Mutating a minibinder against an Arthrobacter PIN domain protein

The target is a predicted nucleic acid-binding protein from Arthrobacter that contains a PIN domain.

Target sequence: MNIMDSDVLLAMIGSENGEIEEWVKQLSGKPHTSALAVAEVYAAIRRAPDTLFREARYRALQGALDGILHRRVLPFDQNAARELASLALTPHPDGGTFALATLIPSATARVLGMKIATARPEDFFGIDVELEVLTLGS

Starting binder sequence: HSKGKLTKKELKELRKLKAKLTKKVEDNALEIAKDYGKLVKNGFDEKVLKDLQKALRSMEKNAAEFHATAREEAKN

Computed backbone of the complex, before any changes:
Amino acid sequence: MNIMDSDVLLAMIGSENGEIEEWVKQLSGKPHTSALAVAEVYAAIRRAPDTLFREARYRALQGALDGILHRRVLPFDQNAARELASLALTPHPDGGTFALATLIPSATARVLGMKIATARPEDFFGIDVELEVLTLGS
Amino acid sequence: HSKGKLTKKELKELRKLKAKLTKKVEDNALEIAKDYGKLVKNGFDEKVLKDLQKALRSMEKNAAEFHATAREEAKN
């Protein structure tokens, strides 16, 4: 089972129908998304100035949630929060820092024993988490 | 103005700051979970979304300060 990160979810609701969904179906197990990825997508849609655009994107999000995701939205609960705090405080081998957009899905995946579906696998190097790599766009 | 080694007093203050930042990061993570729970249960709410975004940015800032503090401590 896998968790798509917010970038993959955004690409799916903004892409031509079928292309990203067919790619996601080729991953191992049932696709999921995280609660915080959905929140980020709502926030991105809310910031768009055009009402008709916002309404179309809300419908696309509902279509993805009802369709390929079958409403598999993973919660961000206290167990995931404790794991997130632990990951955020762990020293990096290279001396850098991880972005929260990387750590949040990593925390959820570790708590649930799941893989992360991502188009940016390099963002996760140094974190003990399994990945399924997606190629978005051309 | 010197980039040399820290005094024992300065190291003690860095360790205190690092401990404080650890607690802040833990609190940020719990607030993120609470705010997200409200957003899901009540549907989209602009105030709850802003609170969530504030908690996310606060955690990012506190975690970055923690690592900067830890790096400075290690220079001892």
């Amino acid at each position: 089972m896998n968790i798509m990160d917010s970038d993959v979810l955004l690409a799916m609701i903004g892409s031509e129908n079928g292309e990203i969904e067919e790619w996601v179906k080729q991953l191992s197990g049932k696709p999921h998304t995280s609660a915080l990825a959905v929140a980020e997508v709502y926030a991105a849609i809310r910031r768009a100035p055009d009402t008709l655009f916002r309404e179309a994107r809300y419908r696309a999000l509902q279509g993805a949630l009802d369709g390929i995701l079958h409403r598999r939205v993973l919660p961000f609960d206290q167990n995931a929060a404790r794991e997130l705090a632990s990951l955020a405080l762990t020293p990096h081998p290279d001396g850098g820092t991880f972005a929260l957009a990387t750590l949040i899905p990593s925390a959820t995946a570790r708590v649930l024993g799941m893989k992360i579906a991502t188009a940016r696998p390099e963002d996760f190097f140094g974190i003990d988490v399994e990945l399924e790599v997606l190629t978005l766009g051309s | 103005h010197s980039k040399g080694k820290l005094t024992k007093k300065e190291l003690k203050e860095l360790r205190k700051l690092k401990a404080k930042l650890t607690k802040k990061v833990e609190d940020n993570a719990l607030e993120i979970a609470k705010d997200y729970g409200k957003l899901v249960k009540n549907g989209f709410d602009e105030k709850v979304l802003k609170d969530l975004q504030k908690a996310l940015r606060s955690m990012e800032k506190n975690a970055a300060e923690f690592h900067a503090t830890a790096r400075e401590e290690a220079k001892n």

Nothing here is measured in a lab: the structures are computed, and each effect is judged from the modelled interface.

The first trial, p.Phe44Gln, is predicted to be severely damaging. Binder Phe44 sits in the loop between the two helices and rests against target Tyr42. Glutamine replaces its aromatic ring with a flexible polar amide, and the model can no longer place the binder reliably. In this sequence, the ring probably helps hold the loop against the target. The starting design remains the parent sequence.

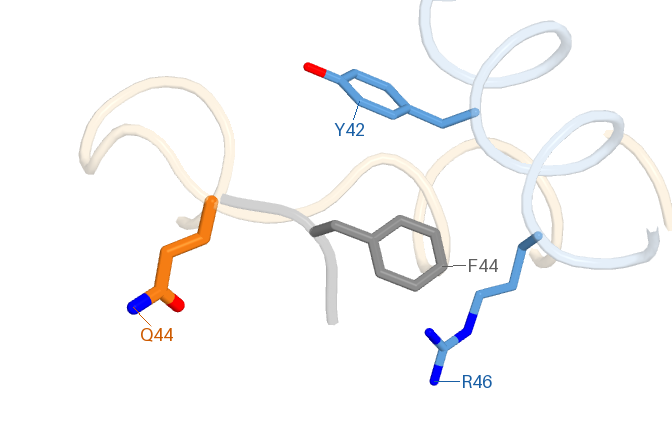
Binder p.Phe44Gln is overlaid on the parent pose, with the old side chain in gray, the new one in orange, and target Tyr42 and Arg46 in blue. Here and below, any dashes link polar atoms that lie close in one sampled model; the text counts only contacts that most of the models share.

With p.Glu60Trp, the binder is less likely to bind, by the model. Glu60, in binder helix 2, lies against target Leu100, a reminder that a charged residue also has carbon atoms to pack with. The tryptophan variant has no dependable bound structure, so crowding by the large indole ring is only a possible cause. Glu60 stays.

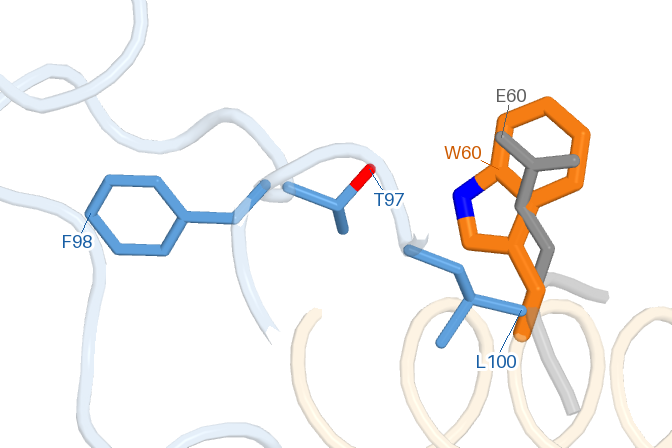
Binder p.Glu60Trp is shown with target Thr97, Phe98 and Leu100.

The mutation p.Val25Leu is predicted to be damaging and is dropped. From helix 1, binder Val25 meets target Ala85 and Leu89; with leucine, the binder's position becomes uncertain. Both residues are hydrophobic, but leucine is longer and branches farther from the backbone, which suggests that shape matters at this spot.

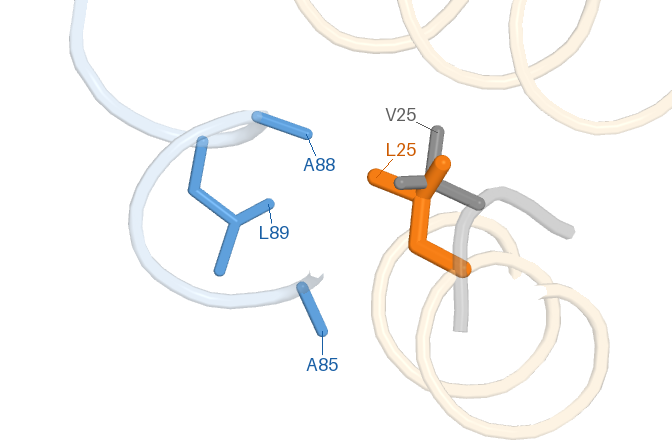
Target Ala85, Ala88 and Leu89 appear around binder p.Val25Leu.

Next, p.Ala29Gln makes binding much less likely, by the model. Binder Ala29, one turn along helix 1, faces target Ala81 and Ala85. Alanines facing alanines let two helices approach closely, probably leaving little room for glutamine. No convincing complex emerges, and the parent sequence stands.

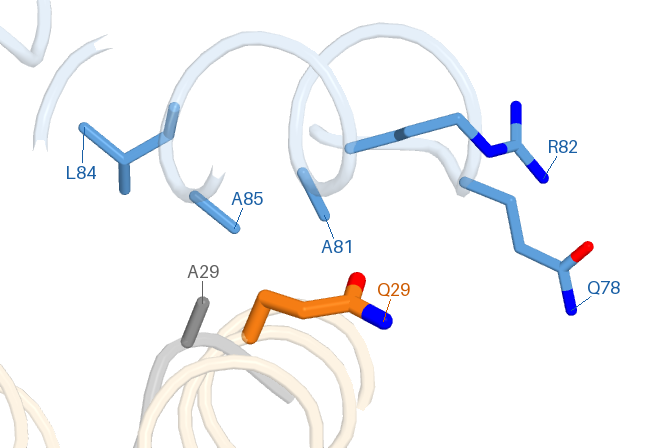
Binder p.Ala29Gln is drawn with target Gln78, Ala81, Leu84 and Ala85.

At the same position, p.Ala29Tyr is predicted to be strongly damaging. A rigid phenol ring now has to fit where the binder's methyl group meets the two target alanines, and the model finds no arrangement it trusts. Glutamine and tyrosine differ in chemistry but are both much larger than alanine, so size is the likely problem. Alanine is retained.

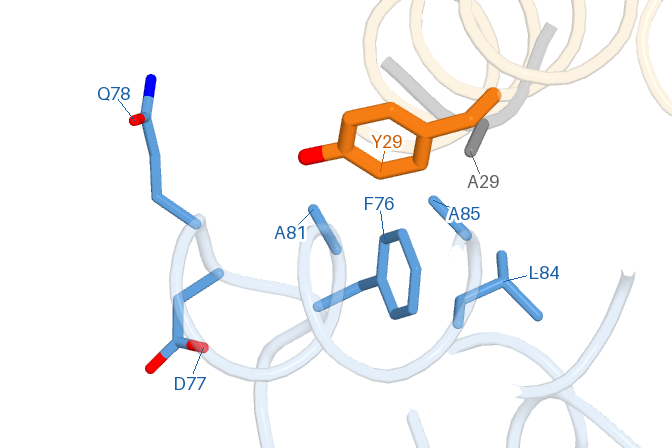
Binder p.Ala29Tyr is shown near target Phe76, Ala81, Leu84 and Ala85.

Back in the loop, p.Phe44Asp leaves the design far less likely to bind, by the model. Aspartate is short and charged, and cannot reproduce the broad face that binder Phe44 offers target Tyr42. The bound arrangement becomes uncertain, again suggesting that this parent sequence leans on the ring. The mutation is set aside.

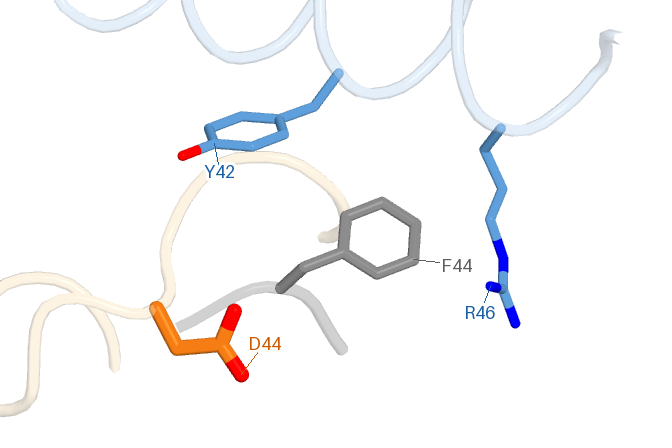
Binder p.Phe44Asp is laid onto the parent pose beside target Tyr42 and Arg46.

For p.His67Tyr, the prediction is heavily damaging. Binder His67, late in helix 2, hydrogen bonds to the backbone of target Ala88 and sits against target Leu89 and Thr97. Tyrosine is also aromatic, but its polar group lies farther out, so it plausibly cannot make the same bond from the same place. The variant gives no reliable complex in which to check this, and histidine stays.

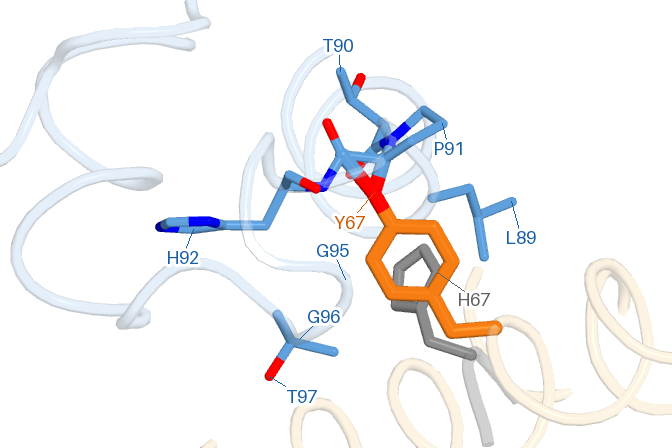
Binder p.His67Tyr appears with target Leu89, Thr90, Pro91 and Thr97.

The trial of p.Glu60Pro gives a design much less likely to bind, by the model. The side chain that touches target Leu100 is gone, and the binder has no settled placement. Proline lacks the backbone NH needed for helical hydrogen bonding, so distortion of binder helix 2 may matter more than the lost contact. The parent sequence is unchanged.

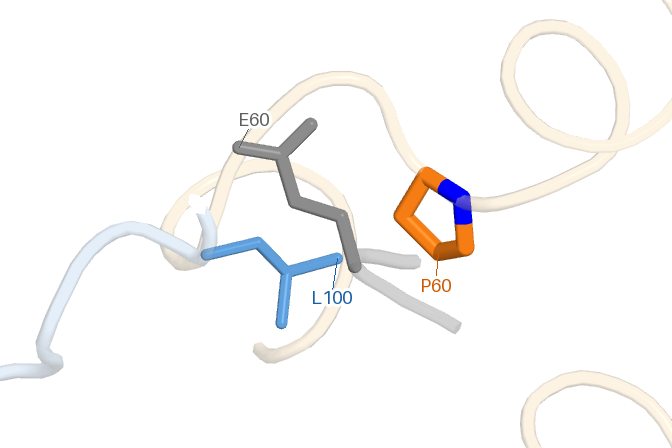
Binder p.Glu60Pro is superimposed on the parent pose next to target Leu100.

In helix 1, p.Leu30Pro is predicted to be very damaging and is discarded. Binder Leu30 only grazes target Gln78 and Ala81, yet the model cannot position the proline variant with any certainty. With so little contact to lose, the likelier cause is a disturbed helix right beside the closely fitted binder Ala29.

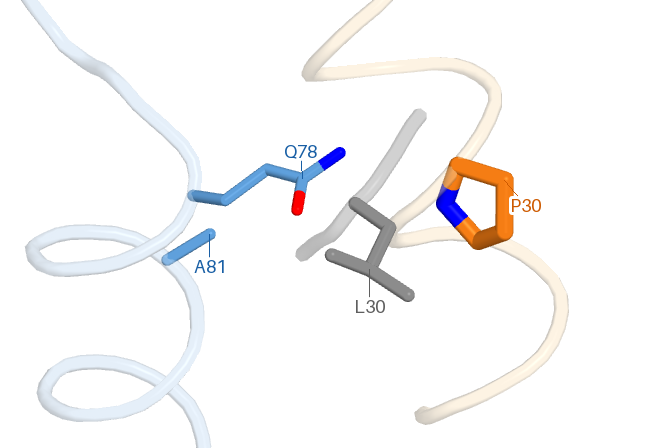
Binder p.Leu30Pro is overlaid on the parent pose with target Gln78 and Ala81.

In helix 2, p.Leu49Tyr is predicted to be advantageous. Binder Leu49 scarcely reaches target Ala39, whereas tyrosine lies across both Ala39 and Ala43. These small residues, a turn apart on a target helix, presumably form a shallow surface that a flat ring covers well. This variant becomes the parent sequence.

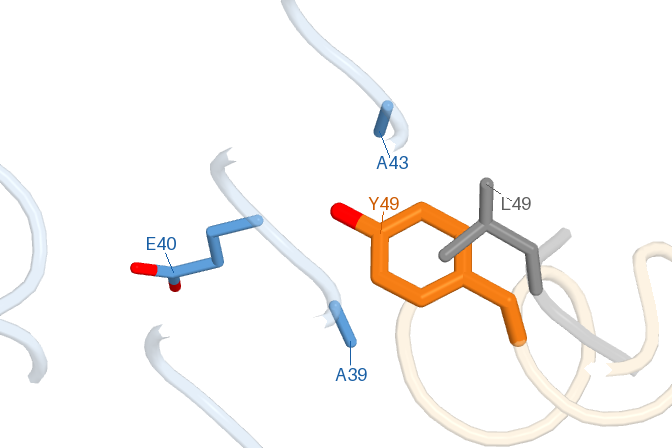
Binder p.Leu49Tyr is shown with target Ala39, Glu40 and Ala43.

Tried on this new background, p.Phe44Asp is predicted to be tolerated, with little net change. The binder trades its packing against target Tyr42 for a salt bridge to target Arg46, and binder Leu30 loses contact with target Gln78. Only Tyr49 separates this trial from the earlier aspartate trial, so its added packing seems to make the loop's ring dispensable. A mutation's effect can depend on its neighbours. With no gain, Phe44 is kept.

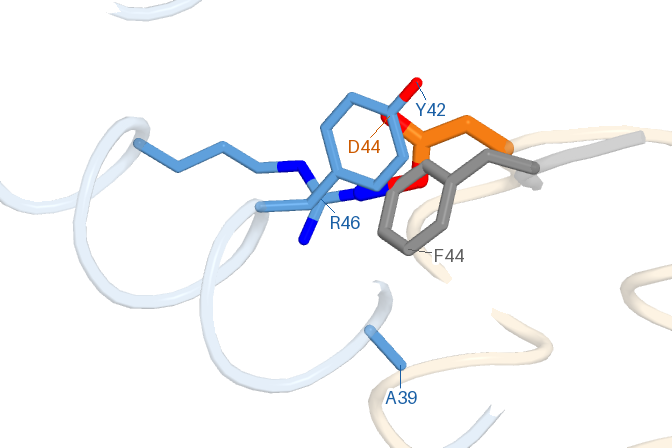
Binder p.Phe44Asp is drawn with target Ala39, Tyr42 and Arg46.

After p.Met59Leu, the design is about as likely to bind as before, by the model. In the current parent sequence, Met59 of helix 2 touches target Leu84 and Leu100, while the shorter leucine reaches only Leu84. Keeping a hydrophobic side chain against Leu84 appears to be enough. The mutation is not carried forward.

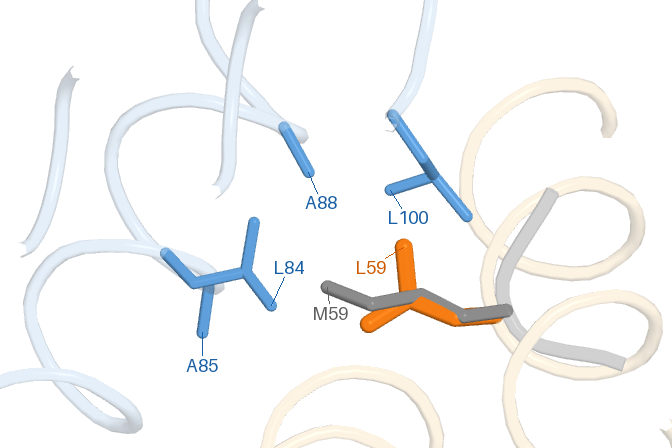
Target Leu84, Ala85, Ala88 and Leu100 are shown around binder p.Met59Leu.

The mutation p.Val25Trp is predicted to be severely damaging. It puts the largest side chain where binder Val25 fits against target Ala85 and Leu89, and no trustworthy complex results. Together with the leucine trial, this suggests that the space between the binder and target helices takes little more than valine, which stays.

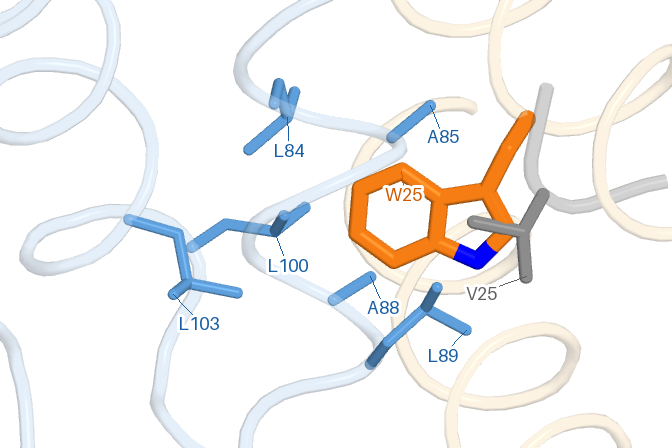
Binder p.Val25Trp appears with target Leu84, Ala85, Ala88, Leu89 and Leu100.

With p.Thr22Leu, binding becomes far less likely, by the model. Binder Thr22, in helix 1, contacts target Leu89. Leucine might seem a natural partner for another leucine, but the variant's placement is unresolved. The contacts do not explain so large an effect, although the longer side chain may fit poorly. Threonine is retained.

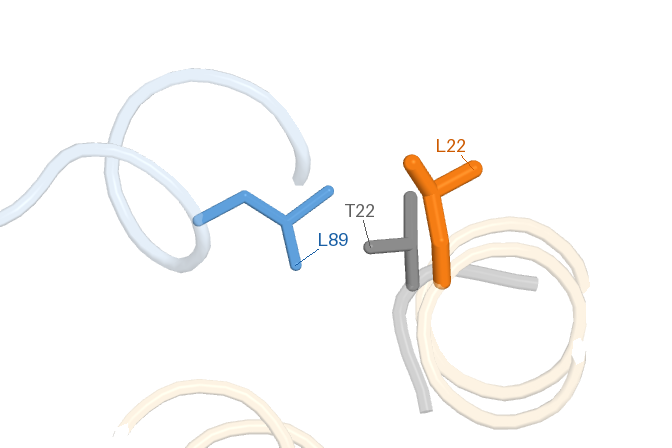
Binder p.Thr22Leu is shown beside target Leu89.

Farther along helix 1, p.Tyr36Leu is predicted to be strongly advantageous. Binder Tyr36 lies against target Ala35, Leu36 and Phe76, and hydrogen bonds to the backbone of target Leu36. Leucine gives up that bond but keeps all three nonpolar partners. In addition, binder Val40 now meets target Ala35, and binder Phe44 meets target Ala43. The smaller side chain probably lets this end of the binder settle more snugly, outweighing the lost bond. The mutation joins the parent sequence.

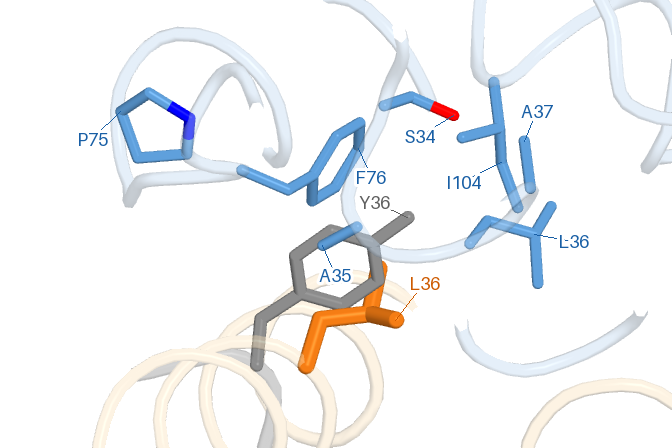
Binder p.Tyr36Leu is drawn with target Ala35, Leu36, Pro75, Phe76 and Ile104.

One turn on, p.Val40Gln makes the design more likely to bind, by the model. Binder Val40 touches only target Ala35. Glutamine preserves that contact, extends to target Pro75 and hydrogen bonds to the backbone of target Val73. Loops often leave backbone groups free for pairing, and a long side chain ending in an amide seems well suited to reach this one. Gln40 is carried forward.

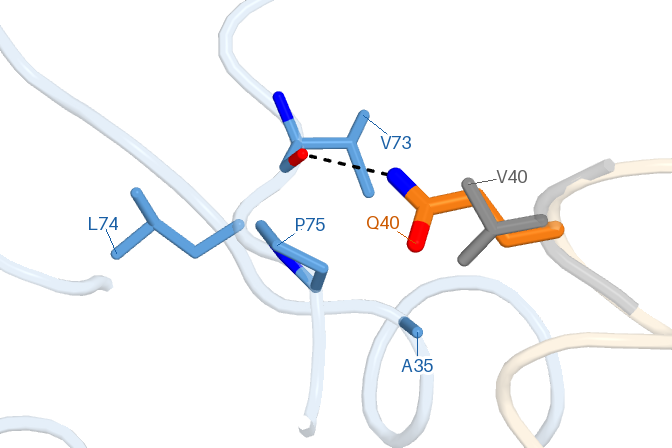
Binder p.Val40Gln is shown with target Ala35, Val73, Leu74 and Pro75.

For p.Ala29Phe, the predicted effect is highly damaging. Binder Ala29 now rests against target Ala81 and Leu84, and with phenylalanine the model loses any clear binding arrangement. A purely hydrophobic ring fares as poorly as glutamine and tyrosine, which strengthens the inference that bulk is the obstacle. The parent sequence keeps alanine.

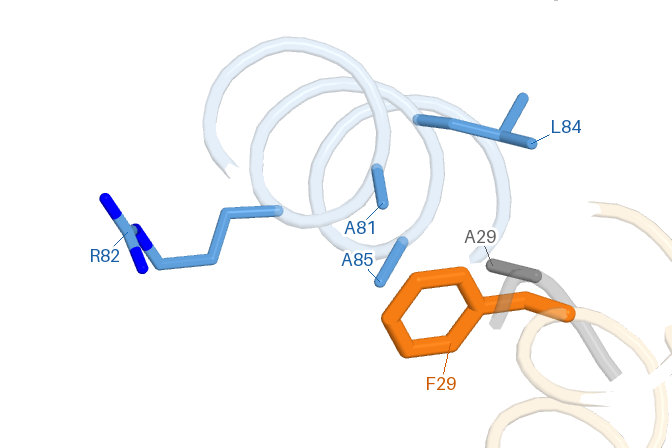
Target Ala81, Arg82, Leu84 and Ala85 appear with binder p.Ala29Phe.

The charge reversal p.Glu26Arg is predicted to be tolerated, with essentially no change. Binder Glu26, in helix 1, just brushes target Ala85. Arginine makes fuller contact there, and binder His67 gains a contact with target Pro91. Neither charge forms a salt bridge with the target, which may explain the indifference. The extra contacts bring no predicted benefit, and Glu26 stays.

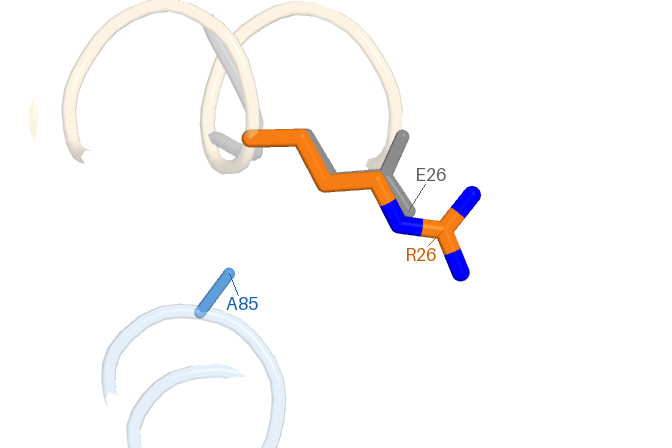
Binder p.Glu26Arg is shown next to target Ala85.

With p.Val25Asn, the binder is much less likely to bind, by the model. Asparagine touches target Ala88 instead of Ala85 and Leu89. Binder Thr22 and His67 also stop packing against target Leu89, and the His67 hydrogen bond moves from the backbone of target Ala88 to that of Leu89. New contacts, from binder Ala63 to target Thr97 and binder His67 to target Pro91, do not compensate. Asparagine is near valine in size, so its polarity and shape probably unsettle this cluster. Valine is kept.

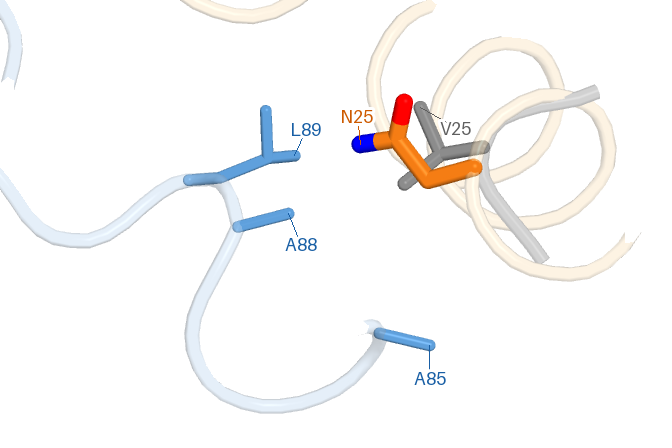
Binder p.Val25Asn is drawn with target Ala85, Ala88 and Leu89.

The best design overall carries p.Tyr36Leu/p.Val40Gln/p.Leu49Tyr. By the model, it is far more likely to bind than the starting design, and its interface is predicted with confidence.

Final binder sequence: HSKGKLTKKELKELRKLKAKLTKKVEDNALEIAKDLGKLQKNGFDEKVYKDLQKALRSMEKNAAEFHATAREEAKN

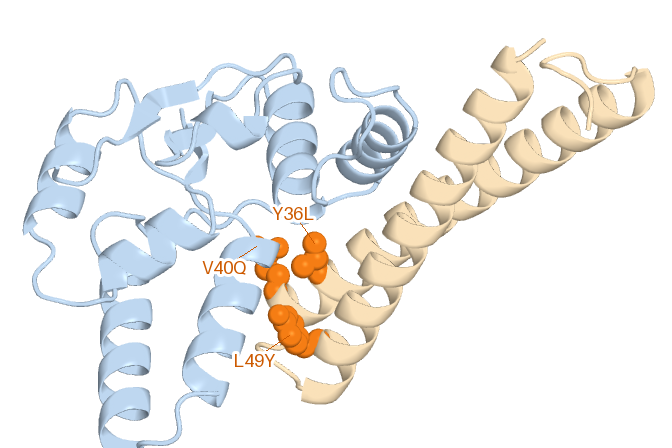
The whole final complex shows the target in pale blue and the binder in pale orange, with the side chains of p.Tyr36Leu/p.Val40Gln/p.Leu49Tyr as orange spheres.

Against the target helix bearing Ala81, Leu84, Ala85 and Leu89, the predictions favor compact binder side chains: threonine at 22, valine at 25 and alanine at 29. Nearby, they prefer binder His67, with its hydrogen bond to the target backbone, over tyrosine. Methionine or leucine serves at binder position 59, against target Leu84. Binder Ile32 and Ala33 on target Phe76, binder Leu56 on target Leu100, binder Phe66 on target Leu89, and the salt bridge from binder Glu46 to target Arg46 also belong to the modelled interface, though no trial tests them.

Toward the binder's loop, the predictions favor leucine at 36 for the hydrophobic patch of target Ala35, Leu36 and Phe76, glutamine at 40 to reach the backbone of target Val73, and tyrosine at 49 to cover target Ala39 and Ala43. Phenylalanine at 44 suits target Tyr42, with aspartate tolerated only once binder Tyr49 is present. They argue against added bulk at binder positions 22, 25, 29 and 60, a polar amide at 25, and proline within either helix.